# Substitutions in a minibinder against an HTH hxlR-type domain-containing protein

The target was an HTH hxlR-type domain-containing protein from Gammaproteobacteria.

Target sequence: MRWEDVNTQTCSIAKATSVFGDRWTLLIVRQIFLGLRRFSDIQKSLGITKHRLTDRLNRLIEEDLVFKHLYDEKYNRFEYRLTEKGLDLYPVLITLTQWGDKWMCDSDGVPVEYVHTECGEVAHPRLSCSCCGKPLDLSNLTLKAGPGVLAKCCRGVMSDEDQMLYGRIMDAEAKADKQ

Starting minibinder: MTLKEAIKEAGKELADEADSEYSIEFAESLYDLAENYEDVDDFDEDIVEDVVENMAQHLQPIIDKIEGLSDDELDKLVDNFLDALEEKLLEIAQ

Modelled complex:
């Protein structure tokens, strides 16, 4: 699969990685979350070249994740801020951090802790079911074809790649229903 | 040294230090770009970073015309110029 074809995939993760599939883009978003909003502050904190940072910021603006904000009209100074769409990446960043903390942590411990302001404790966010509140993991999840895949199937426009992946899910559903 | 002169000098230094056809062509394009900038020589050090950020944006049309370089080679070429420019502007700044 060519990189330019990734965003045309049905898979939501493939679509997301067309935006975040490089070394720098999520780190830039993270720095803005942490309050490093000036170009030079972001650049120095990551050790990224100015050219790469410029290119990535332009892409983030194009994707409506970041915008330039005039914060000092007297001196015409700008900072980079997250849009609502950009702010929705917060759970992704926390979850990725938790994985990194678990499997890649230095012997000195985690670099940052998240404190839940309501209870005052170090928080360890976890996935829970929106309907019943119980924890989610692979042992209590099963897959079914979503409406997007079903619509493509009904219209006969599913690609060979999509048929390989999502056809298996639909076949498993059909077998389970007969039991 | 003025902003226009700093752009030209940083480009010339890049061309003089590099043994590359691309560095020479890039420097020539920078010379033309510099003509769009004023002969300003009074900089606040804090403004230098804004100027360098602005220059990086204005380089994009020049960068788009360069063919035959890998992404890493192009990144190094552009960043060497921007670093040289920043250094010169900091020498001007008060």
């Amino acid at each position: 699969m060519r990189w330019e074809d990734v965003n045309t995939q049905t898979c939501s993760i493939a679509k997301a990685t067309s935006v975040f599939g490089d070394r720098w883009t999520l780190l830039i978003v993270r720095q803005i979350f942490l309050g490093l909003r000036r170009f030079s502050d972001i650049q120095k904190s990551l050790g990224i070249t100015k050219h790469r940072l410029t290119d990535r910021l332009n892409r983030l603006i194009e994707e409506d994740l970041v915008f330039k904000h005039l914060y000092d009209e007297k001196y015409n100074r700008f900072e980079y801020r997250l849009t609502e769409k950009g702010l929705d990446l917060y759970p992704v960043l926390i979850t990725l951090t938790q994985w990194g903390d678990k499997w890649m942590c230095d012997s000195d411990g985690v670099p940052v802790e998240y404190v839940h302001t309501e209870c005052g404790e170090v928080a360890h966010p976890r996935l829970s079911c929106s309907c019943c509140g119980k924890p989610l993991d692979l042992s209590n999840l099963t897959l079914k074809a979503g409406p997007g895949v079903l619509a493509k199937c009904c219209r006969g426009v599913m690609s060979d790649e999509d048929q390989m992946l999502y056809g298996r899910i639909m076949d498993a559903e059909a077998k389970a229903d007969k039991q | 040294m003025t902003l226009k002169e700093a752009i030209k000098e940083a480009g010339k230094e890049l061309a003089d230090e590099a043994d590359s056809e691309y560095s020479i062509e890039f420097a020539e394009s920078l010379y033309d770009l510099a003509e769009n900038y004023e002969d300003v020589d009074d900089f606040d050090e804090d403004i230098v970073e804004d100027v360098v950020e602005n220059m990086a944006q204005h380089l994009q049309p020049i960068i788009d015309k360069i063919e035959g370089l890998s992404d890493d080679e192009l990144d190094k070429l552009v960043d060497n110029f921007l670093d040289a420019l920043e250094e010169k502007l900091l020498e001007i700044a008060q």

Every structure and every effect on binding described here came from computation, and none was measured in an experiment.

## Glu49→Lys and Glu86→Asp

Predicted affinity decreased sharply with these substitutions in binder helices 3 and 4, and the starting design remained the incumbent. Glu49 had hydrogen-bonded to target Ser40 and formed a salt bridge with target Lys44, while Glu86 had paired with target Lys50. The mutant had no reliable pose. Lysine may have been repelled by Lys44, and the shorter aspartate may have struggled to reach Lys50.

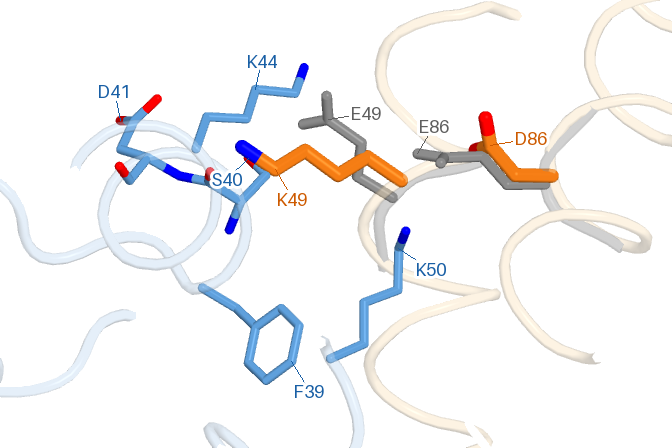
Glu49→Lys and Glu86→Asp laid onto the incumbent's pose near target Ser40, Lys44 and Lys50, with old side chains gray, new ones orange and target residues blue. Here and below, any dashes link polar atoms that lie close in one sampled model; some don't hold up in repeat predictions, and the text doesn't count them.

## Asp75→Arg and Glu86→Asp

This helix 4 mutant came out far behind in the prediction. Binder Asp75 had hydrogen-bonded to target Thr49 and His51 and formed a salt bridge with target Arg52. No dependable binding geometry emerged. An arginine facing another arginine was a plausible cause, although the shortened acid at binder position 86 could also have contributed.

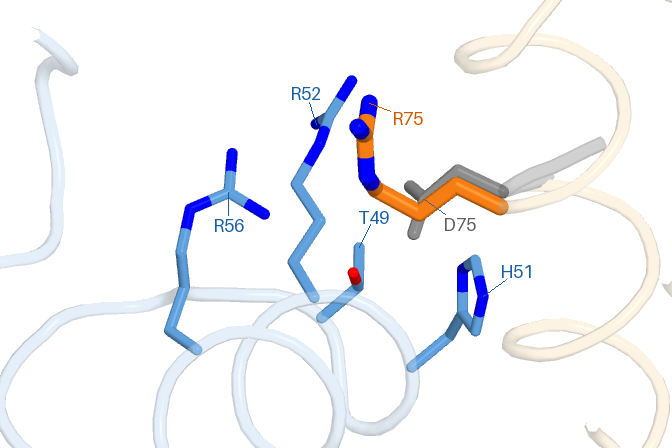
Asp75→Arg laid onto the incumbent's pose beside target Thr49, His51 and Arg52.

## Asp75→Tyr and Asp83→Glu

The modelled interaction got weaker, and the pair was dropped. Tyrosine removed the binder's charge opposite target Arg52, while glutamate lengthened a helix 4 acid that had paired with target Lys50. Losing the compact Asp75 seemed the more disruptive change, but the mutant's placement was too uncertain to show this.

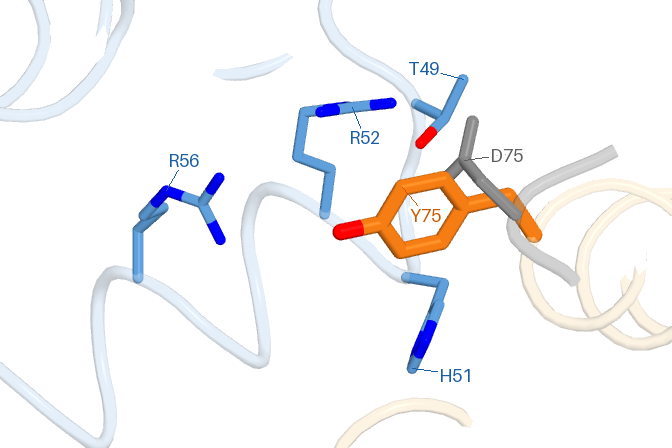
Asp75→Tyr with target Thr49, His51 and Arg52.

## Ala56→Tyr

With this single substitution, the design was expected to be a much weaker binder. Ala56, on binder helix 3, had rested against target Thr54. The mutant could not be placed with confidence, suggesting that a broad, rigid ring did not fit where the helix ran close to the target. Alanine stayed.

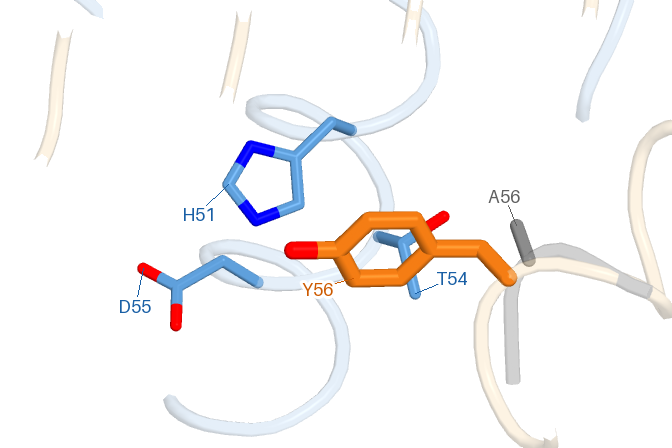
Ala56→Tyr laid onto the incumbent's pose near target His51, Thr54 and Asp55.

## Phe43→Tyr and Gln57→Trp

The modelled interface improved greatly, and this mutant became the incumbent. Gln57, on binder helix 3, had touched target Thr54 and hydrogen-bonded to target Asn58. Tryptophan spread across target Thr54, Leu57, Asn58, Ile61 and Tyr80, and hydrogen-bonded to Tyr80. An indole can cover such a partly hydrophobic patch while still offering a polar NH. Binder Asp50 also began packing against target Arg77.

Binder position 43, in a loop, made no lasting target contact with either side chain. The contacts therefore pointed to Trp57, though the substitutions were not tested apart.

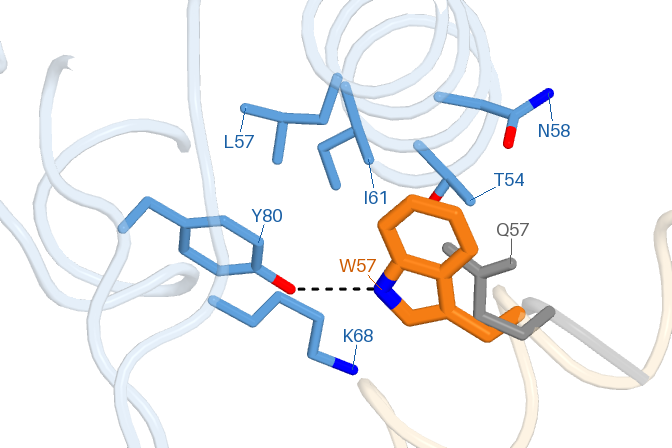
Gln57→Trp with target Thr54, Leu57, Asn58, Ile61, Lys68 and Tyr80.

## Glu86→Ala

Predicted affinity decreased, so the incumbent kept its glutamate. Alanine gave up the salt bridge to target Lys50 and made no persistent contact in its place. New packing between binder Ile47 and target Tyr75 did not make up the difference. Because this substitution came alone, it was good evidence that the acid on helix 4 mattered.

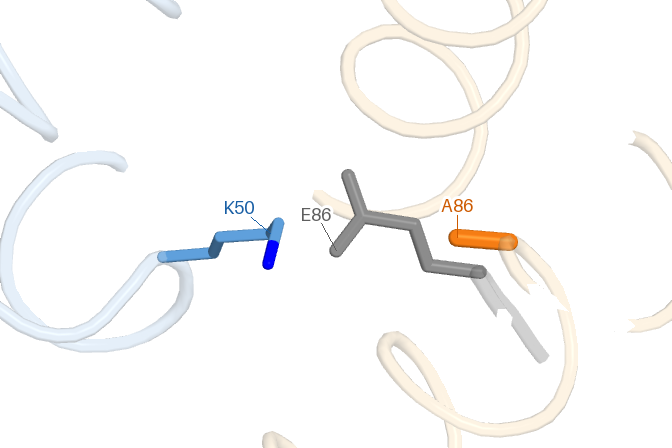
Glu86→Ala with target Lys50.

## Glu53→Val and Glu86→Gln

This mutant fell far behind the incumbent in the prediction and lacked a credible pose. Glu53, on binder helix 3, had lain against target Phe39 and Tyr80 and hydrogen-bonded to the tyrosine. Valine's side chain could not make that bond, and glutamine at binder position 86 removed the charge facing target Lys50. Both losses may have counted.

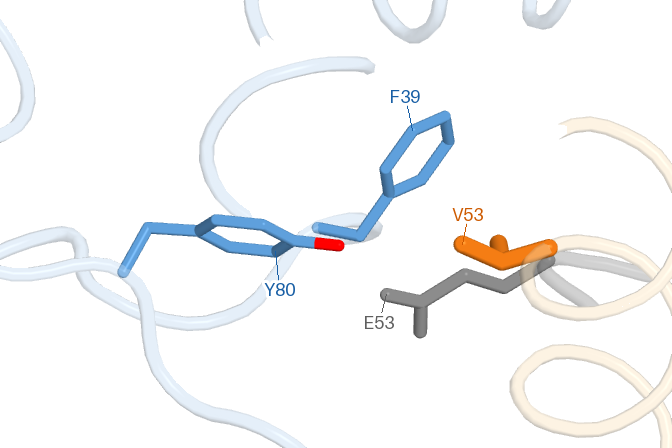
Glu53→Val with target Phe39 and Tyr80.

## Asp50→Ser and Asp83→Asn

The modelled interaction got stronger, and both substitutions entered the incumbent. Asp50, on binder helix 3, had formed salt bridges with target Arg38 and Arg77, whereas serine only grazed target Tyr75, Asn76 and Arg77. Binder Asn83 replaced a salt bridge to target Lys50 with a hydrogen bond.

Elsewhere, binder Ile47 packed against target Tyr75, binder Asn54 hydrogen-bonded to the backbone of target Asn76, and binder Trp57 reached target Lys68. The smaller serine may have let helix 3 settle closer, but neither substitution was isolated.

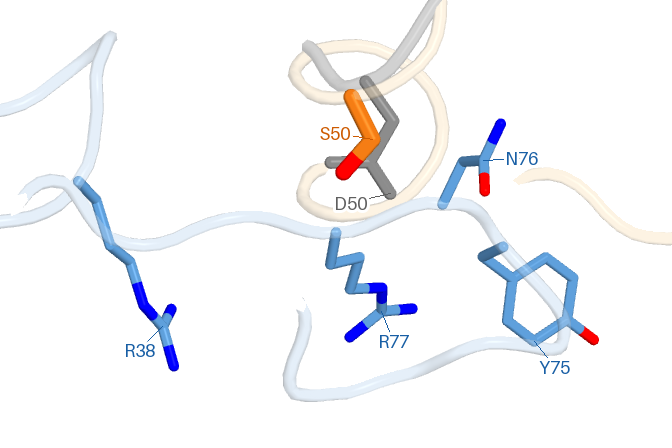
Asp50→Ser with target Arg38, Tyr75, Asn76 and Arg77.

## Trp57→Leu and Asn83→Gln

The modelled interface deteriorated severely, and the incumbent stood. Binder Trp57 had spanned the surface from target Thr54 to Lys68 and Tyr80. Leucine was hydrophobic too, but smaller and unable to hydrogen-bond to Tyr80. Glutamine lengthened the binder amide that had met target Lys50. With no trustworthy pose to inspect, loss of the indole was only the likelier explanation.

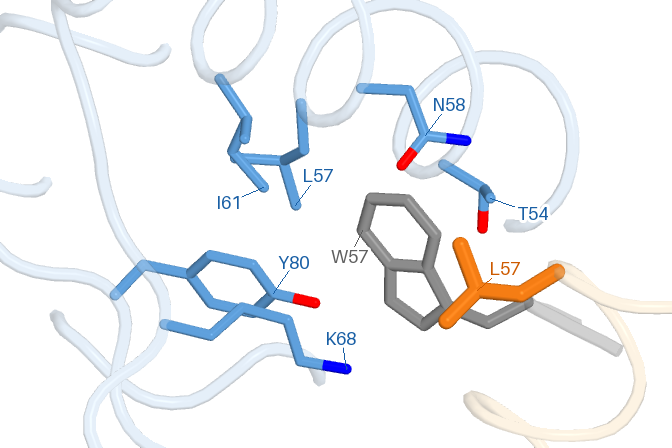
Trp57→Leu with target Thr54, Leu57, Asn58, Ile61, Lys68 and Tyr80.

## Ala56→Met and Ile63→Phe

Predicted affinity was essentially unchanged, and these helix 3 substitutions were not kept. Binder Ala56 had only brushed target Thr54, while methionine packed against target Lys50, His51 and Thr54. Binder Phe63 lay against His51 as isoleucine had.

Binder Tyr37, Val40 and Asp42 gained contacts along target Lys74 to Asn76, but binder Asp79 lost its hydrogen bond to the target Lys50 backbone. Methionine's flexibility may have let it fit where tyrosine had not, although the extra contacts brought no net gain.

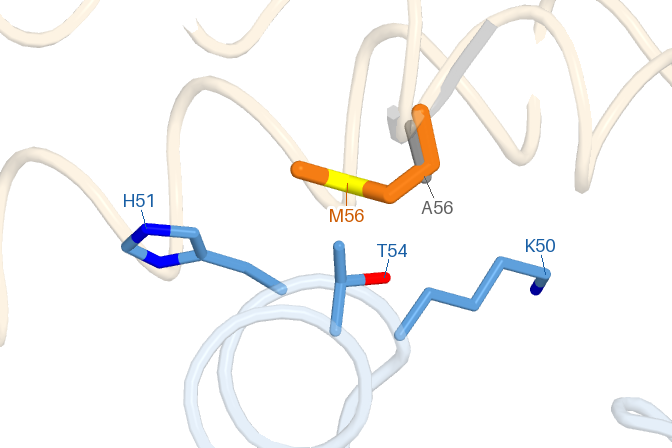
Ala56→Met with target Lys50, His51 and Thr54.

## Ala56→Arg and Gln60→Asn

The mutant was expected to be a far weaker binder and was set aside. Both original helix 3 residues had touched target Thr54, the alanine only lightly. No convincing complex was obtained. Arginine would have brought bulk and positive charge near target Lys50, while the shorter asparagine may have lost touch with Thr54.

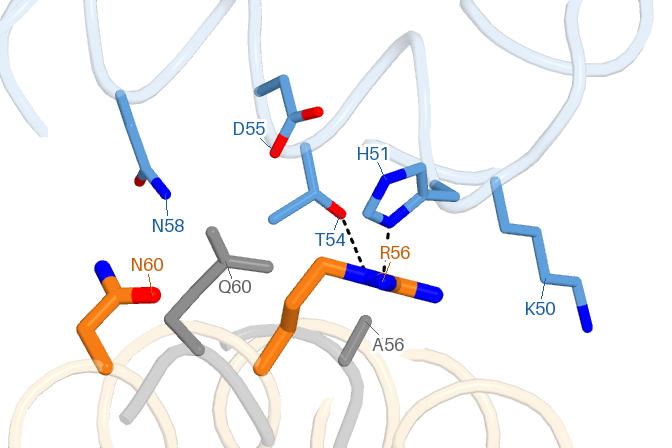
Ala56→Arg and Gln60→Asn with target Lys50, His51, Thr54 and Asn58.

## Asp75→Gln and Glu86→Trp

A large decrease in predicted affinity ruled out this pair. Binder Gln75 still packed against target Thr49, but had only a hydrogen bond to target Arg52 in place of the salt bridge. Binder Trp86 found no stable contact, abandoning the pairing with target Lys50.

The binder also lost contacts from Gln60 to target Thr54, Asp72 to target Arg52, and Asp79 to the target Lys50 backbone. Helix 4 appeared to loosen without its two acids, despite new packing by binder Tyr37 and Val40 around target Tyr75.

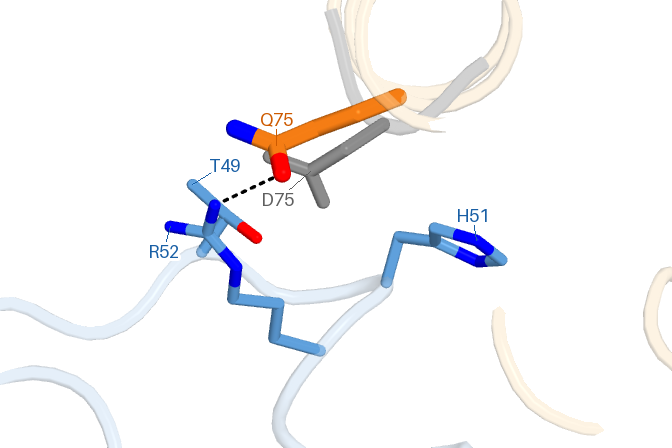
Asp75→Gln with target Thr49, His51 and Arg52.

## Glu53→Lys and Glu86→Ala

The modelled interaction got much weaker, leaving the incumbent in place and the mutant's pose unresolved. Binder Ala86 had already been unfavorable alone in an earlier design. The larger drop here suggested a further cost from lysine, which could not accept a hydrogen bond from target Tyr80 and added positive charge against a basic surface.

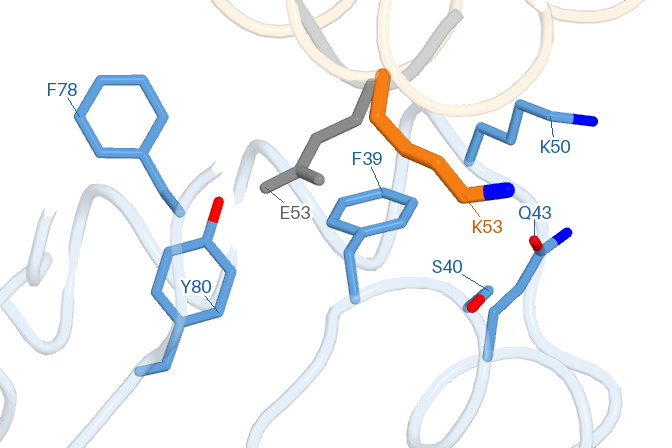
Glu53→Lys with target Phe39, Lys50 and Tyr80.

## Glu49→Phe and Glu53→Asn

This mutant came out about level in the prediction and did not replace the incumbent. Binder Phe49 packed against target Ser40 but gave up the hydrogen bond to it and the salt bridge to target Lys44. Binder Asn53 kept the contact with target Phe39 and the hydrogen bond to target Tyr80, although neither it nor binder Trp57 now packed on that tyrosine.

New contacts from binder Tyr37 and Asp42 to target Asn76 and Tyr75, respectively, may have offset the losses. Neither acid seemed indispensable in this combination.

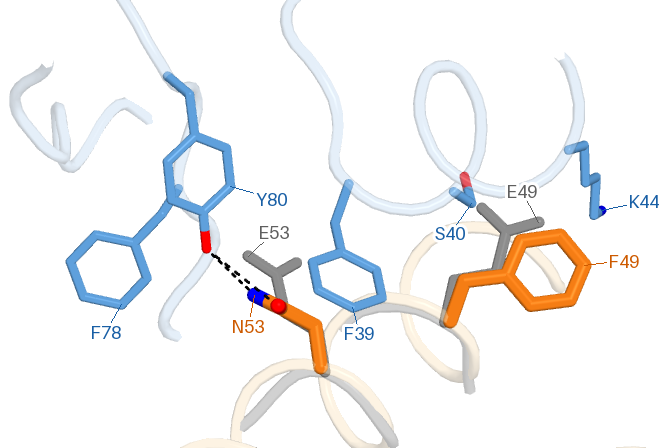
Glu49→Phe and Glu53→Asn with target Phe39, Ser40, Lys44 and Tyr80.

## Gln60→Leu

Predicted affinity increased, and leucine was carried into the incumbent. Gln60, on binder helix 3, had packed against target Thr54, while leucine covered both Thr54 and target Asn58. A nonpolar side chain one turn from binder Trp57 probably extended that packing without the cost of burying an amide. Binder Asp46 also gained a salt bridge to target Arg38.

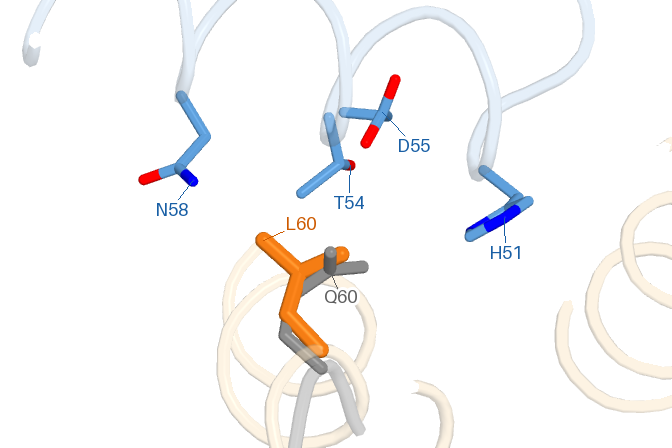
Gln60→Leu with target His51, Thr54, Asp55 and Asn58.

## Glu49→Arg and Ala56→Leu

The modelled interface deteriorated markedly, and neither substitution was retained. Binder Arg49 put a positive charge close to target Lys44, where glutamate had formed a salt bridge. Binder Leu56 kept alanine's contact with target Thr54 and added target Lys50.

Binder Val40 and Asp42 gained contacts around target Lys74, but binder Asp46 lost target Arg38 and binder Asp75 stopped packing on target His51. Repulsion was the most evident explanation, consistent with the earlier Lys49 mutant, though leucine may have shared the cost.

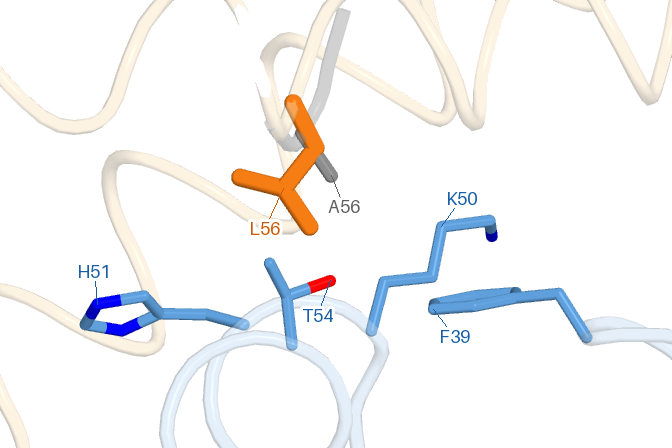
Ala56→Leu with target Phe39, Lys50, His51 and Thr54.

## Ala56→Tyr and Trp57→Gln

The prediction put this mutant far behind the incumbent, with no well-defined pose. It placed a ring opposite target Thr54, a change already costly alone, and reverted the binder tryptophan that had covered target Leu57, Ile61 and Tyr80. Crowding and lost packing probably both contributed.

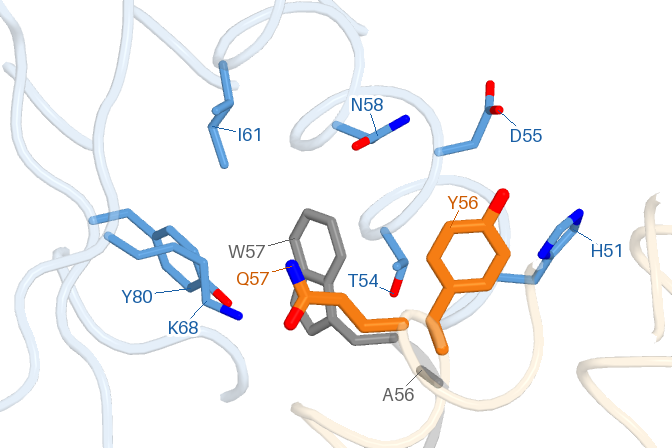
Ala56→Tyr and Trp57→Gln laid onto the incumbent's pose near target Thr54, Asn58, Ile61 and Tyr80.

## The final design and what the target favored

The best design carried Phe43→Tyr, Asp50→Ser, Gln57→Trp, Gln60→Leu and Asp83→Asn. It was expected to be a much stronger binder than the starting design, and its interface was modelled with confidence.

Final sequence: MTLKEAIKEAGKELADEADSEYSIEFAESLYDLAENYEDVDDYDEDIVESVVENMAWHLLPIIDKIEGLSDDELDKLVDNFLNALEEKLLEIAQ

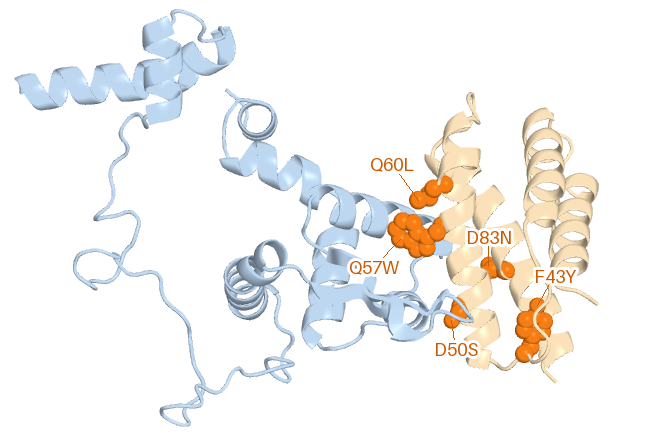
The final complex, with the target pale blue, the binder pale orange and side chains that differ from the start as orange spheres.

On binder helix 3, the predictions favored tryptophan at 57, covering the patch around target Leu57, Ile61 and Tyr80, with leucine at 60 against target Thr54 and Asn58. Binder position 53 appeared to need a hydrogen-bond acceptor for target Tyr80, such as glutamate or asparagine. Alanine sufficed at binder position 56, where methionine was tolerated in one pair.

On binder helix 4, they favored Asp75 at target Thr49 and Arg52, and Glu86 at target Lys50, although only the latter was tested alone. Not every salt bridge was needed: binder Ser50 and Asn83 together came out ahead of the original acids.

The predictions argued against tyrosine at binder position 56 and against replacing binder Trp57 with something smaller. They also disfavored every mutant with lysine or arginine at binder positions 49, 53, 56 or 75. Those charges always came with a second substitution, but the pattern fitted a target surface already rich in positive charge.